# Swapping side chains in a nanobody aimed at a HigB toxin

The target, a type II toxin-antitoxin system HigB family toxin from Cyanophyceae: MELIGQYQLRKDAAKYGDTHRTIEAWMRVVEEAEWSNITQVRKTYPSADYVKGRTVFNIKGNSYRLITVIDYSLQIIVYETFLTHAEYDKYQF

The starting nanobody: DVQLQASGGGSVQAGGSLRLSCVASQNIDSFLYMGWYRQVPGSQRERVALISRKREYYAGSVEGRFTISRDNAKNSIYLQMNNLKPEDSAVYYCRARKRGSYWGQGTQVTVSS

Structure prediction before any mutation:
């Protein structure tokens, strides 16, 4: 899929010293993926969640949430925001 | 359903500017994102810019020259295109993403050298 917002994701995640390797691995998986639906996303990332049109990935176990919008028909994924667990609990979609 | 009306296309010389407008038939806060795509005959539509409530995203070929913006009161998005080049010539389409995708009618942009 085409990943939109890689620069913004790297910049946001860089605020946390323990995310770099996990984020780069996630970007590689996404760029190579051809997901057609949330079921296929969950085959790769079993803990991925679908909330109000967003697909949410867990990063570093439960430490962070990576919020995206996936367009399966155009094969694009748009990075929205990168949150700690505590920030996600308060996040307004 | 969602209707999108794009406007503001025209002809300009290289180095010129144009501003595209897209009016939605409903509140644009209901969309996950909106954006502009462009198409040259015989090619697929390419992404130019996207906008959500939080962020703007640009194709590398237009970054620094184009600015996408939104006005919720007018249910509109805009594309300010500066320093236009002949390779920017295309039909420009507005798009909105909700559960599905909605496309406006195209507006022609022609940049002559």
């Amino acid at each position: 899929m085409e990943l939109i917002g890689q620069y913004q994701l790297r910049k946001d995640a860089a605020k946390y010293g323990d995310t770099h390797r996990t984020i780069e691995a996630w970007m590689r998986v996404v760029e190579e993926a051809e997901w057609s639906n949330i079921t296929q996303v969950r085959k790769t990332y079993p803990s991925a969640d679908y909330v109000k049109g967003r697909t949410v990935f867990n990063i570093k176990g439960n430490s962070y949430r990576l919020i995206t919008v996936i367009d399966y028909s155009l094969q694009i994924i748009v990075y929205e925001t990168f949150l700690t667990h505590a920030e996600y609990d308060k996040y307004q979609f | 359903d969602v209707q999108l009306q794009a406007s503001g296309g025209g002809s300009v010389q290289a180095g010129g500017s144009l501003r595209l407008s897209c009016v939605a038939s409903q509140n644009i806060d209901s969309f996950l994102y909106m954006g502009w795509y462009r198409q040259v005959p015989g090619s697929q539509r390419e992404r130019v810019a996207l906008i959500s409530r939080k962020r703007e995203y640009y194709a590398g070929s237009v970054e620094g020259r184009f600015t996408i913006s939104r006005d919720n009161a007018k249910n509109s998005i805009y594309l300010q295109m500066n320093n236009l080049k002949p390779e920017d010539s295309a039909v420009y389409y507005c798009r909105a993403r909700k559960r599905g995708s909605y496309w406006g009618q195209g507006t022609q942009v022609t940049v002559s050298s």

The site lay mostly on the target's strands, where hydrophobic Ile4, Val69 and Val78 were accompanied by charged Glu2, Arg54, Asp71 and Glu80. The nanobody met it with all three CDR loops and some framework residues. Numbering is sequential along each chain, with no antibody scheme, and residues belong to the nanobody unless assigned to the target.

Every structure and outcome here came from computer prediction, and none from an experiment. Each mutant was built on the running best, initially the starting nanobody, and compared with it.

## Glu56Ile and Tyr57Leu

In CDR2, Glu56 only grazed the target's Gln8. Tyr57 lay against the target's Ile4, Gly5, Gln8 and Val78 and hydrogen-bonded to its Tyr79 backbone. With both swapped, the modelled interface deteriorated sharply, and the mutant could not be placed reliably. Losing the well-connected tyrosine was the likelier cause, though the swaps were not separated.

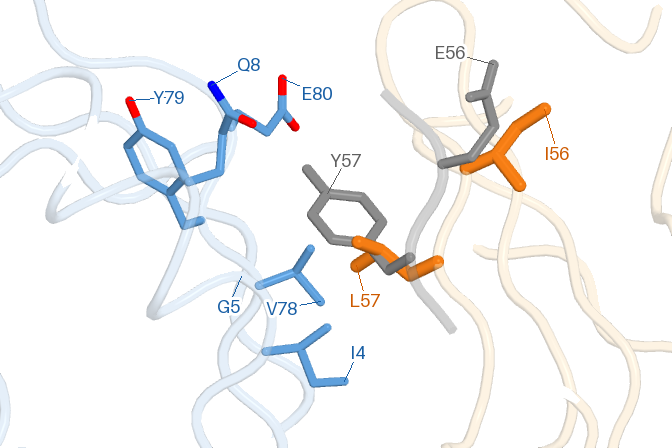
Glu56Ile and Tyr57Leu near target Ile4, Gln8 and Val78, with old side chains gray, new ones orange and target residues blue. Here and below, any dashes link polar atoms that lie close in one sampled model; the text goes by what most predictions agree on, which may be fewer bonds.

## Ser52Ile

Ser52, also in CDR2, had no consistent contact with the target. Isoleucine there increased predicted affinity greatly, and this mutant became the running best.

Ile52 rested against the target's Val69, Val78 and Glu80, probably covering hydrophobic surface that the small, polar serine had left unused. Leu50 now reached target Val78 and Arg53 formed a salt bridge with target Glu80, while Lys54 left target Tyr91.

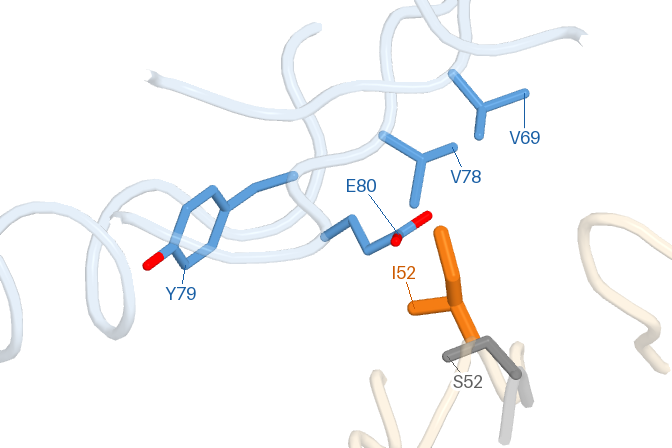
Ser52Ile beside target Val69, Val78 and Glu80.

## Arg53Gly

Besides pairing with the target's Glu80, Arg53 hydrogen-bonded to its Tyr91 and Gln92 backbone, although it sat near the like charge of its Arg54. The modelled interaction got weaker with glycine, which kept no lasting contact. The lost contacts, and perhaps a floppier loop, seemed to outweigh any relief from repulsion.

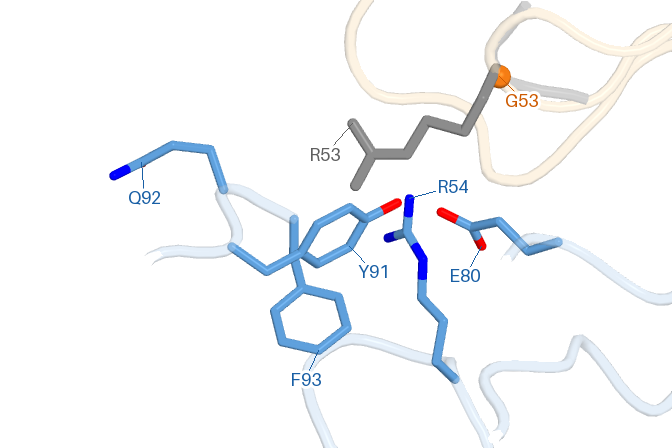
Arg53Gly with target Arg54, Glu80, Tyr91 and Gln92.

## Arg53Trp and Arg55Tyr

This mutant replaced Arg53, the partner of target Glu80, together with Arg55, which formed a salt bridge with the target's Asp12 and contacted its Tyr79 and Glu80 backbone. Predicted affinity decreased steeply. Trp53 found no stable partner and Tyr55 merely brushed target Glu80, suggesting that bulky rings suited this polar edge poorly, at least together.

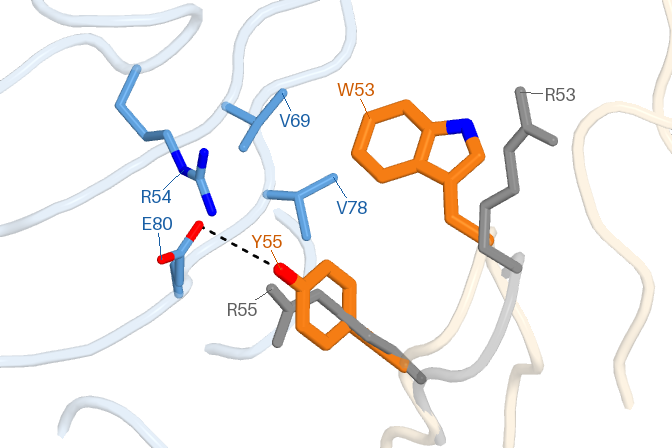
Arg53Trp and Arg55Tyr near target Arg54 and Glu80, with the designs superimposed.

## Leu32Gln

Leu32 in CDR1 nestled against the target's Gly53, Arg54 and Val69. On swapping it for glutamine, the modelled interface deteriorated markedly. Gln32 retained only target Gly53, Tyr33 lost target Val78, and Arg97 lost its hydrogen bond to the target's Ile70 backbone. A polar amide was presumably a poor match for valine and the hydrocarbon stem of arginine.

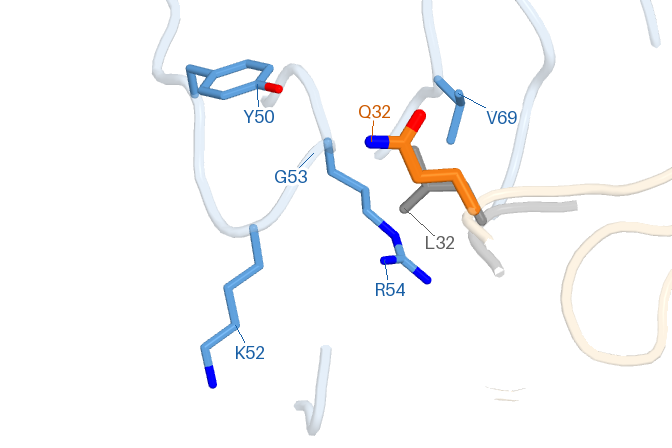
Leu32Gln facing target Gly53, Arg54 and Val69.

## Ile52His and Arg53Leu

Ile52 covered the target's Val69, Val78 and Glu80, while Arg53 bonded to its Glu80, Tyr91 and Gln92. The double swap made the modelled interaction much weaker. His52 gained a hydrogen bond to target Glu80 but lost target Val69, and Leu53 hardly reached the target. Putting a polar group on hydrophobic surface and a hydrophobic group among polar partners may both have hurt.

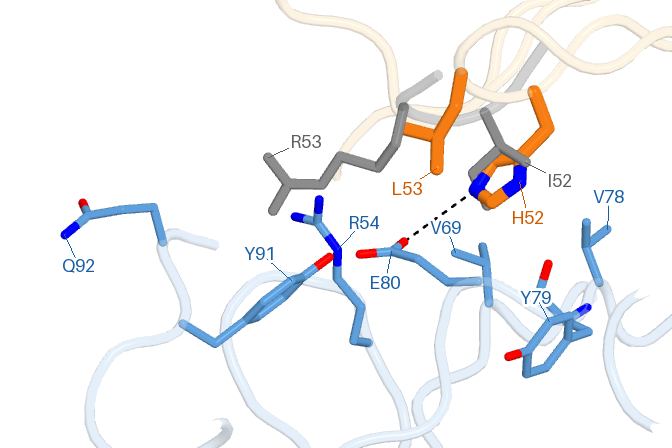
Ile52His and Arg53Leu with target Val69, Val78, Glu80 and Tyr91.

## Arg55Asn and Arg95Tyr

Both arginines made salt bridges, Arg55 with the target's Asp12 and Arg95, in CDR3, with its Asp71. Arg95 also leaned on target Leu74. Predicted affinity increased, and both swaps were carried into the running best.

Asn55 preserved the hydrogen bond to the target's Glu80 backbone. Tyr95 hydrogen-bonded to target Asp71 and stayed against target Leu74, while Arg97 let go of the target's Ile70 backbone. Neutral, less flexible side chains may have been cheaper to bury, but neither swap could be credited alone.

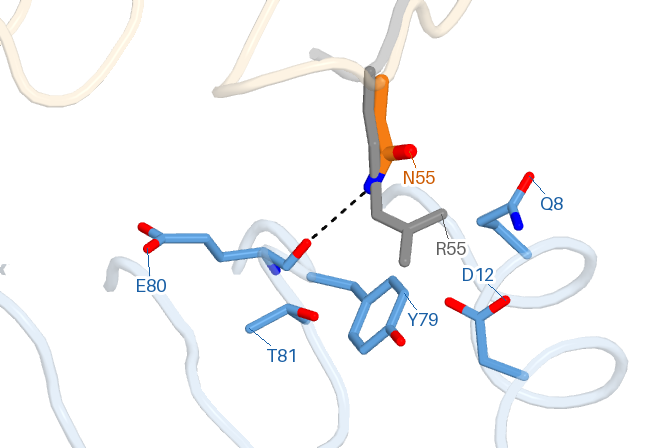
Arg55Asn near target Asp12, Tyr79 and Glu80.

## Leu32Ala and Tyr95Arg

Here Leu32, which touched target Gly53, Arg54 and Val69, was shortened, and Tyr95, which touched target Asp71 and Leu74, reverted to arginine. The modelled interface deteriorated severely. The nanobody adopted a different pose, with Ala32 skimming target Leu74 and Ile76 and Arg95 pairing with target Glu2. Since earlier designs had held their pose with Arg95, suspicion fell mainly on the missing leucine.

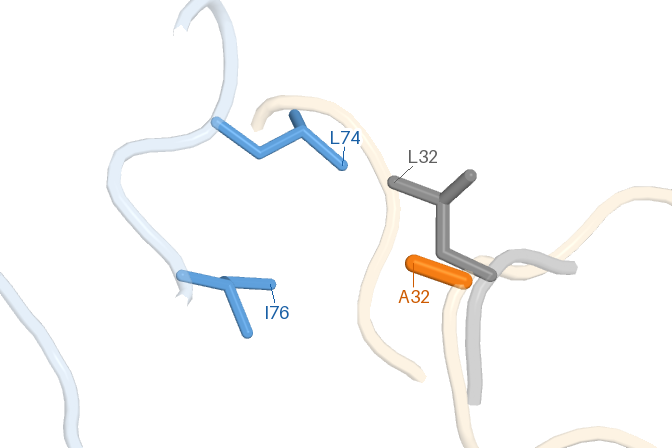
Leu32Ala near target Leu74 and Ile76, with the designs superimposed.

## Arg97Phe

In the running best, Arg97 of CDR3 simply rested against the target's Asp71. Phenylalanine left predicted affinity essentially unchanged and was not kept. Its ring spread over target Val69, Ile70 and Asp71, and Ser101 gained a hydrogen bond to target Ser73. The contacts did not explain why this brought no benefit.

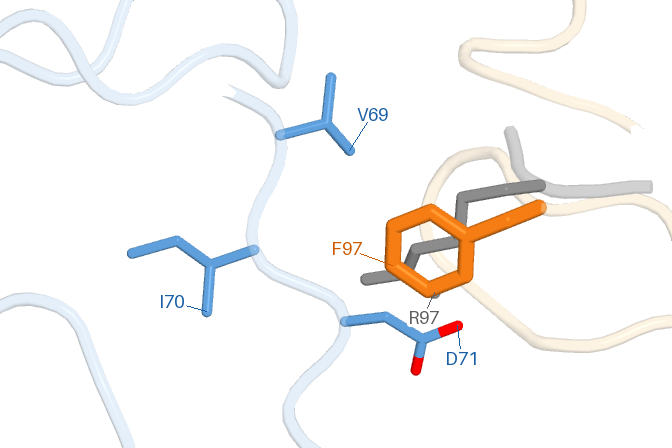
Arg97Phe alongside target Val69, Ile70 and Asp71.

## Tyr57Gln

Tyr57, which spanned the target's Ile4, Gly5, Gln8 and Val78 and bonded to its Tyr79 backbone, was now swapped alone. The modelled interaction got far weaker. Gln57 kept only target Ile4 and Gly5, and Tyr33, Ile52 and Asn55 each lost a contact. The tyrosine apparently steadied the interface well beyond its own patch.

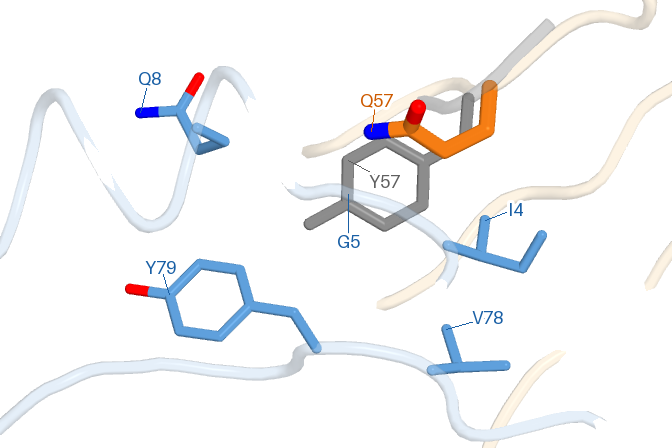
Tyr57Gln with target Ile4, Gly5, Gln8, Val78 and Tyr79.

## Arg53Pro and Tyr57Phe

These swaps removed the arginine beside target Glu80 and the tyrosine hydroxyl near the target's Tyr79 backbone. A large decrease in predicted affinity followed. Pro53 made no persistent contact. Phe57 still covered target Ile4, Gly5 and Val78, but lost target Gln8 and the backbone hydrogen bond. The hydroxyl may have mattered, although proline could also have distorted CDR2.

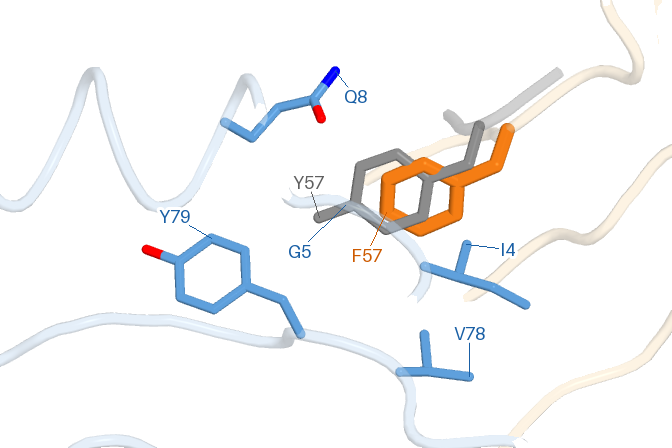
Tyr57Phe over target Ile4, Gly5, Val78 and Tyr79.

## Arg53Asn and Arg97Lys

Arg53 engaged the target's Glu80, Tyr91 and Gln92, and Arg97 touched its Asp71. With both replaced, the modelled interaction stayed about as strong, and the running best stood. Asn53 kept contact with target Glu80 and a hydrogen bond to target Tyr91, while Lys97 remained against target Asp71. The salt bridge at position 53 therefore looked dispensable, perhaps because asparagine also avoided repulsion from target Arg54.

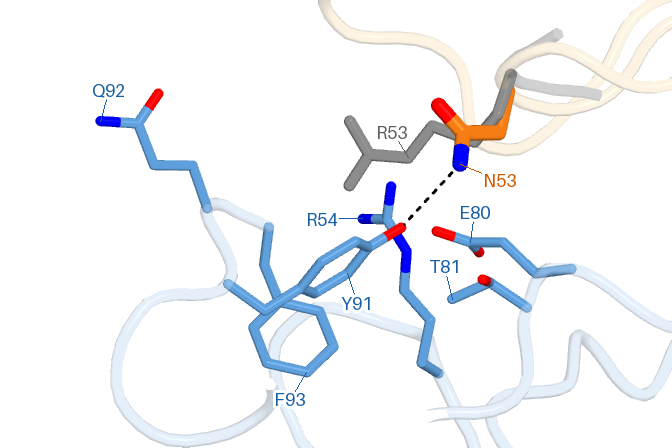
Arg53Asn among target Arg54, Glu80, Tyr91 and Gln92.

## Leu50Phe

Leu50 in CDR2 sat against the target's Ile4 and Val78. Enlarging it to phenylalanine decreased predicted affinity substantially. Phe50 kept both partners and added target Ile76, but Tyr57 lost target Gln8. The ring may have crowded its neighbours, so that touching more of the target gave a poorer fit.

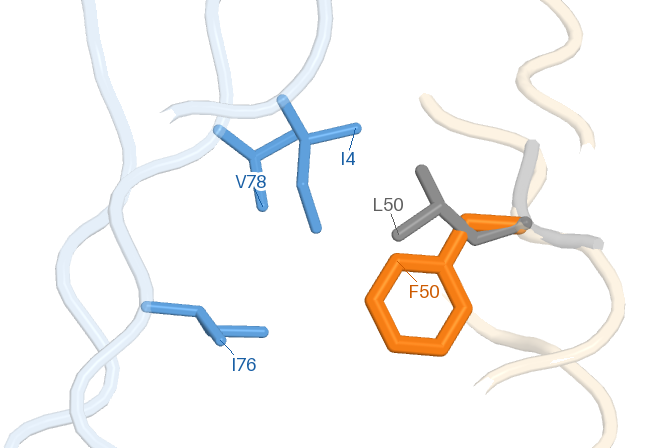
Leu50Phe against target Ile4, Ile76 and Val78.

## Leu32Phe and Tyr33Lys

In CDR1, Leu32 contacted the target's Gly53, Arg54 and Val69, while Tyr33 covered its Val69 and Val78 and hydrogen-bonded to its Asp71. The modelled interface deteriorated drastically, leaving no trustworthy placement. Extra bulk at 32 or a charge against the valines could have been responsible, but without a pose this remained conjecture.

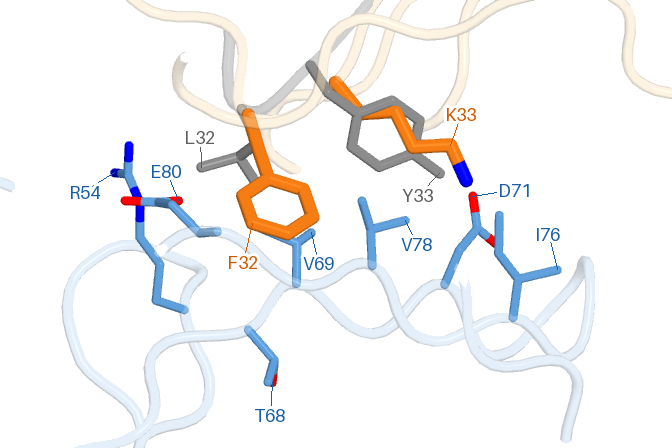
Leu32Phe and Tyr33Lys overlaid on the running best's pose, near target Arg54, Val69, Asp71 and Val78.

## Tyr33Ser and Arg53Lys

Tyr33 linked the target's Val69 and Val78 with its Asp71, and Arg53 reached its Glu80, Tyr91 and Gln92. This pair of swaps weakened the modelled interaction. Ser33 made no dependable contact, probably being too short. Lys53 kept target Glu80 and Gln92 but lacked the salt bridge and the bond to target Tyr91, and was still near target Arg54. Either swap could have contributed.

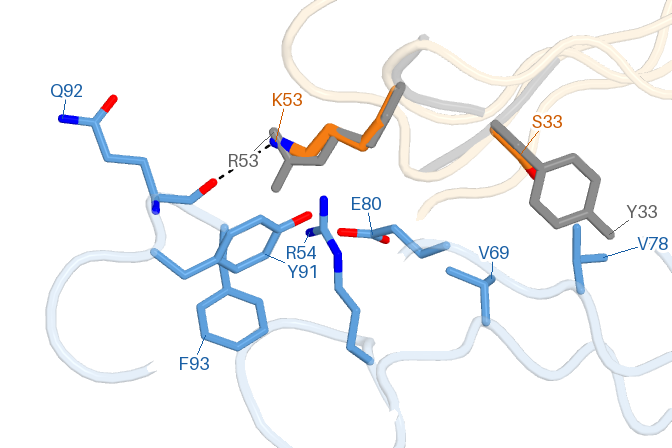
Tyr33Ser and Arg53Lys with target Val69, Val78, Glu80 and Gln92.

## Leu50Tyr and Ile52Tyr

Leu50 and Ile52 shared the target's Val78, with Leu50 also touching its Ile4, and Ile52 its Val69 and Glu80. Predicted affinity decreased heavily with tyrosine at both. The pose shifted: Tyr52 moved onto much of the patch that Tyr57 had occupied, Tyr50 kept only target Ile4, and Leu32 abandoned its usual partners. The two rings were probably too large for the original arrangement.

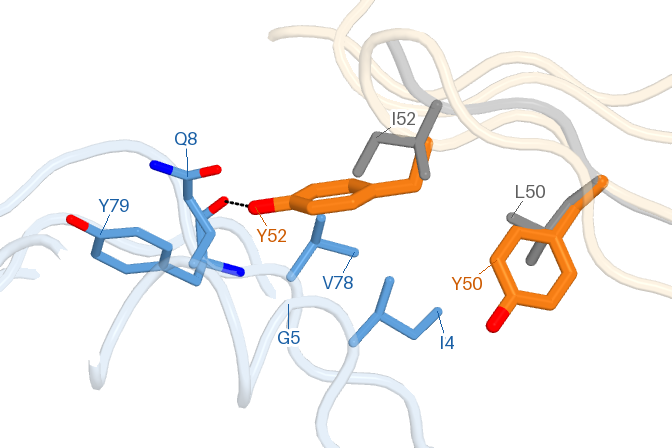
Leu50Tyr and Ile52Tyr near target Ile4, Gly5, Val78 and Tyr79, with the designs superimposed.

## Tyr57Val

Valine replaced the tyrosine that stretched from the target's Ile4 to its Tyr79 backbone. The modelled interaction became considerably weaker. Val57 reached only target Ile4, and Tyr33, Leu50 and Ile52 all lost contacts. Taken with the glutamine mutant, this suggested that neither polarity nor hydrophobicity alone could replace a long ring tipped with a hydroxyl.

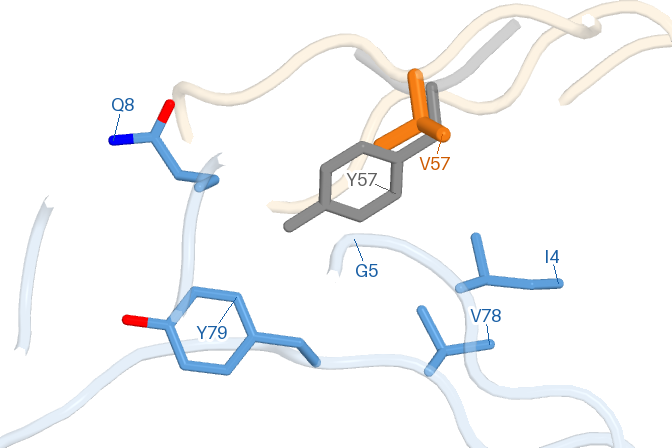
Tyr57Val with target Ile4, Gly5, Gln8, Val78 and Tyr79.

## Leu50Ser

Leu50, lying on the target's Ile4 and Val78, was swapped for a small polar residue. The modelled interface deteriorated, though less than with phenylalanine. Ser50 had no regular contact and probably left a hydrophobic gap. Among the residues tried here, leucine appeared to fill the space best without crowding it.

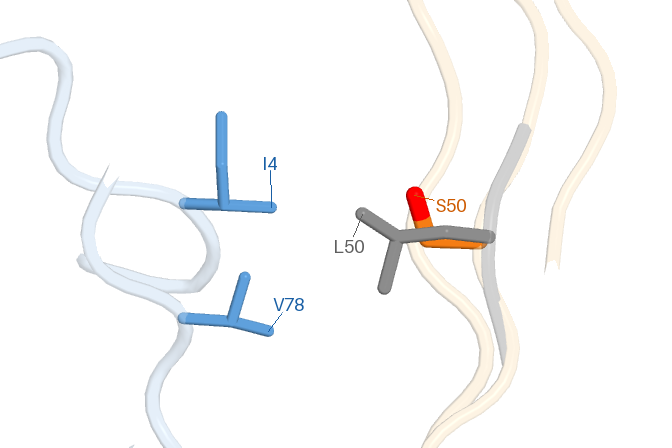
Leu50Ser opposite target Ile4 and Val78.

## What this target wants from a binder

The overall best design carried Ser52Ile, Arg55Asn and Arg95Tyr: DVQLQASGGGSVQAGGSLRLSCVASQNIDSFLYMGWYRQVPGSQRERVALIIRKNEYYAGSVEGRFTISRDNAKNSIYLQMNNLKPEDSAVYYCYARKRGSYWGQGTQVTVSS

Its interface was confidently modelled, and its predicted affinity was far higher than that of the starting nanobody.

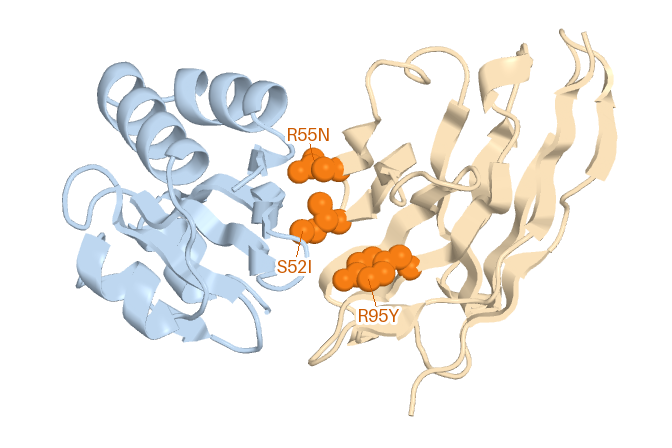
The final complex, with the target pale blue, the nanobody pale orange and the side chains changed from the start as orange spheres.

The predictions favor medium-sized aliphatic side chains over the target's Ile4, Val69 and Val78, supplied by Leu32, Leu50 and Ile52. Flanking them, they favor tyrosines that combine a broad contact with a hydrogen bond: Tyr57 to the target's Tyr79 backbone and, on less direct evidence, Tyr33 to its Asp71.

Around the edge, the predictions favor hydrogen bonding without requiring charge. Position 53 accepted arginine or, in a double swap, asparagine near target Glu80 and Tyr91. Asn55 and Tyr95 together outperformed two salt-bridging arginines, and position 97 was tolerant. Framework Arg47 paired with target Glu2 but was never varied.

The changes to avoid, by these predictions, are polar or very small residues at 32, 50 and 52, aromatic bulk at 50, stripping position 53 of its polar contacts, and giving up either flanking tyrosine.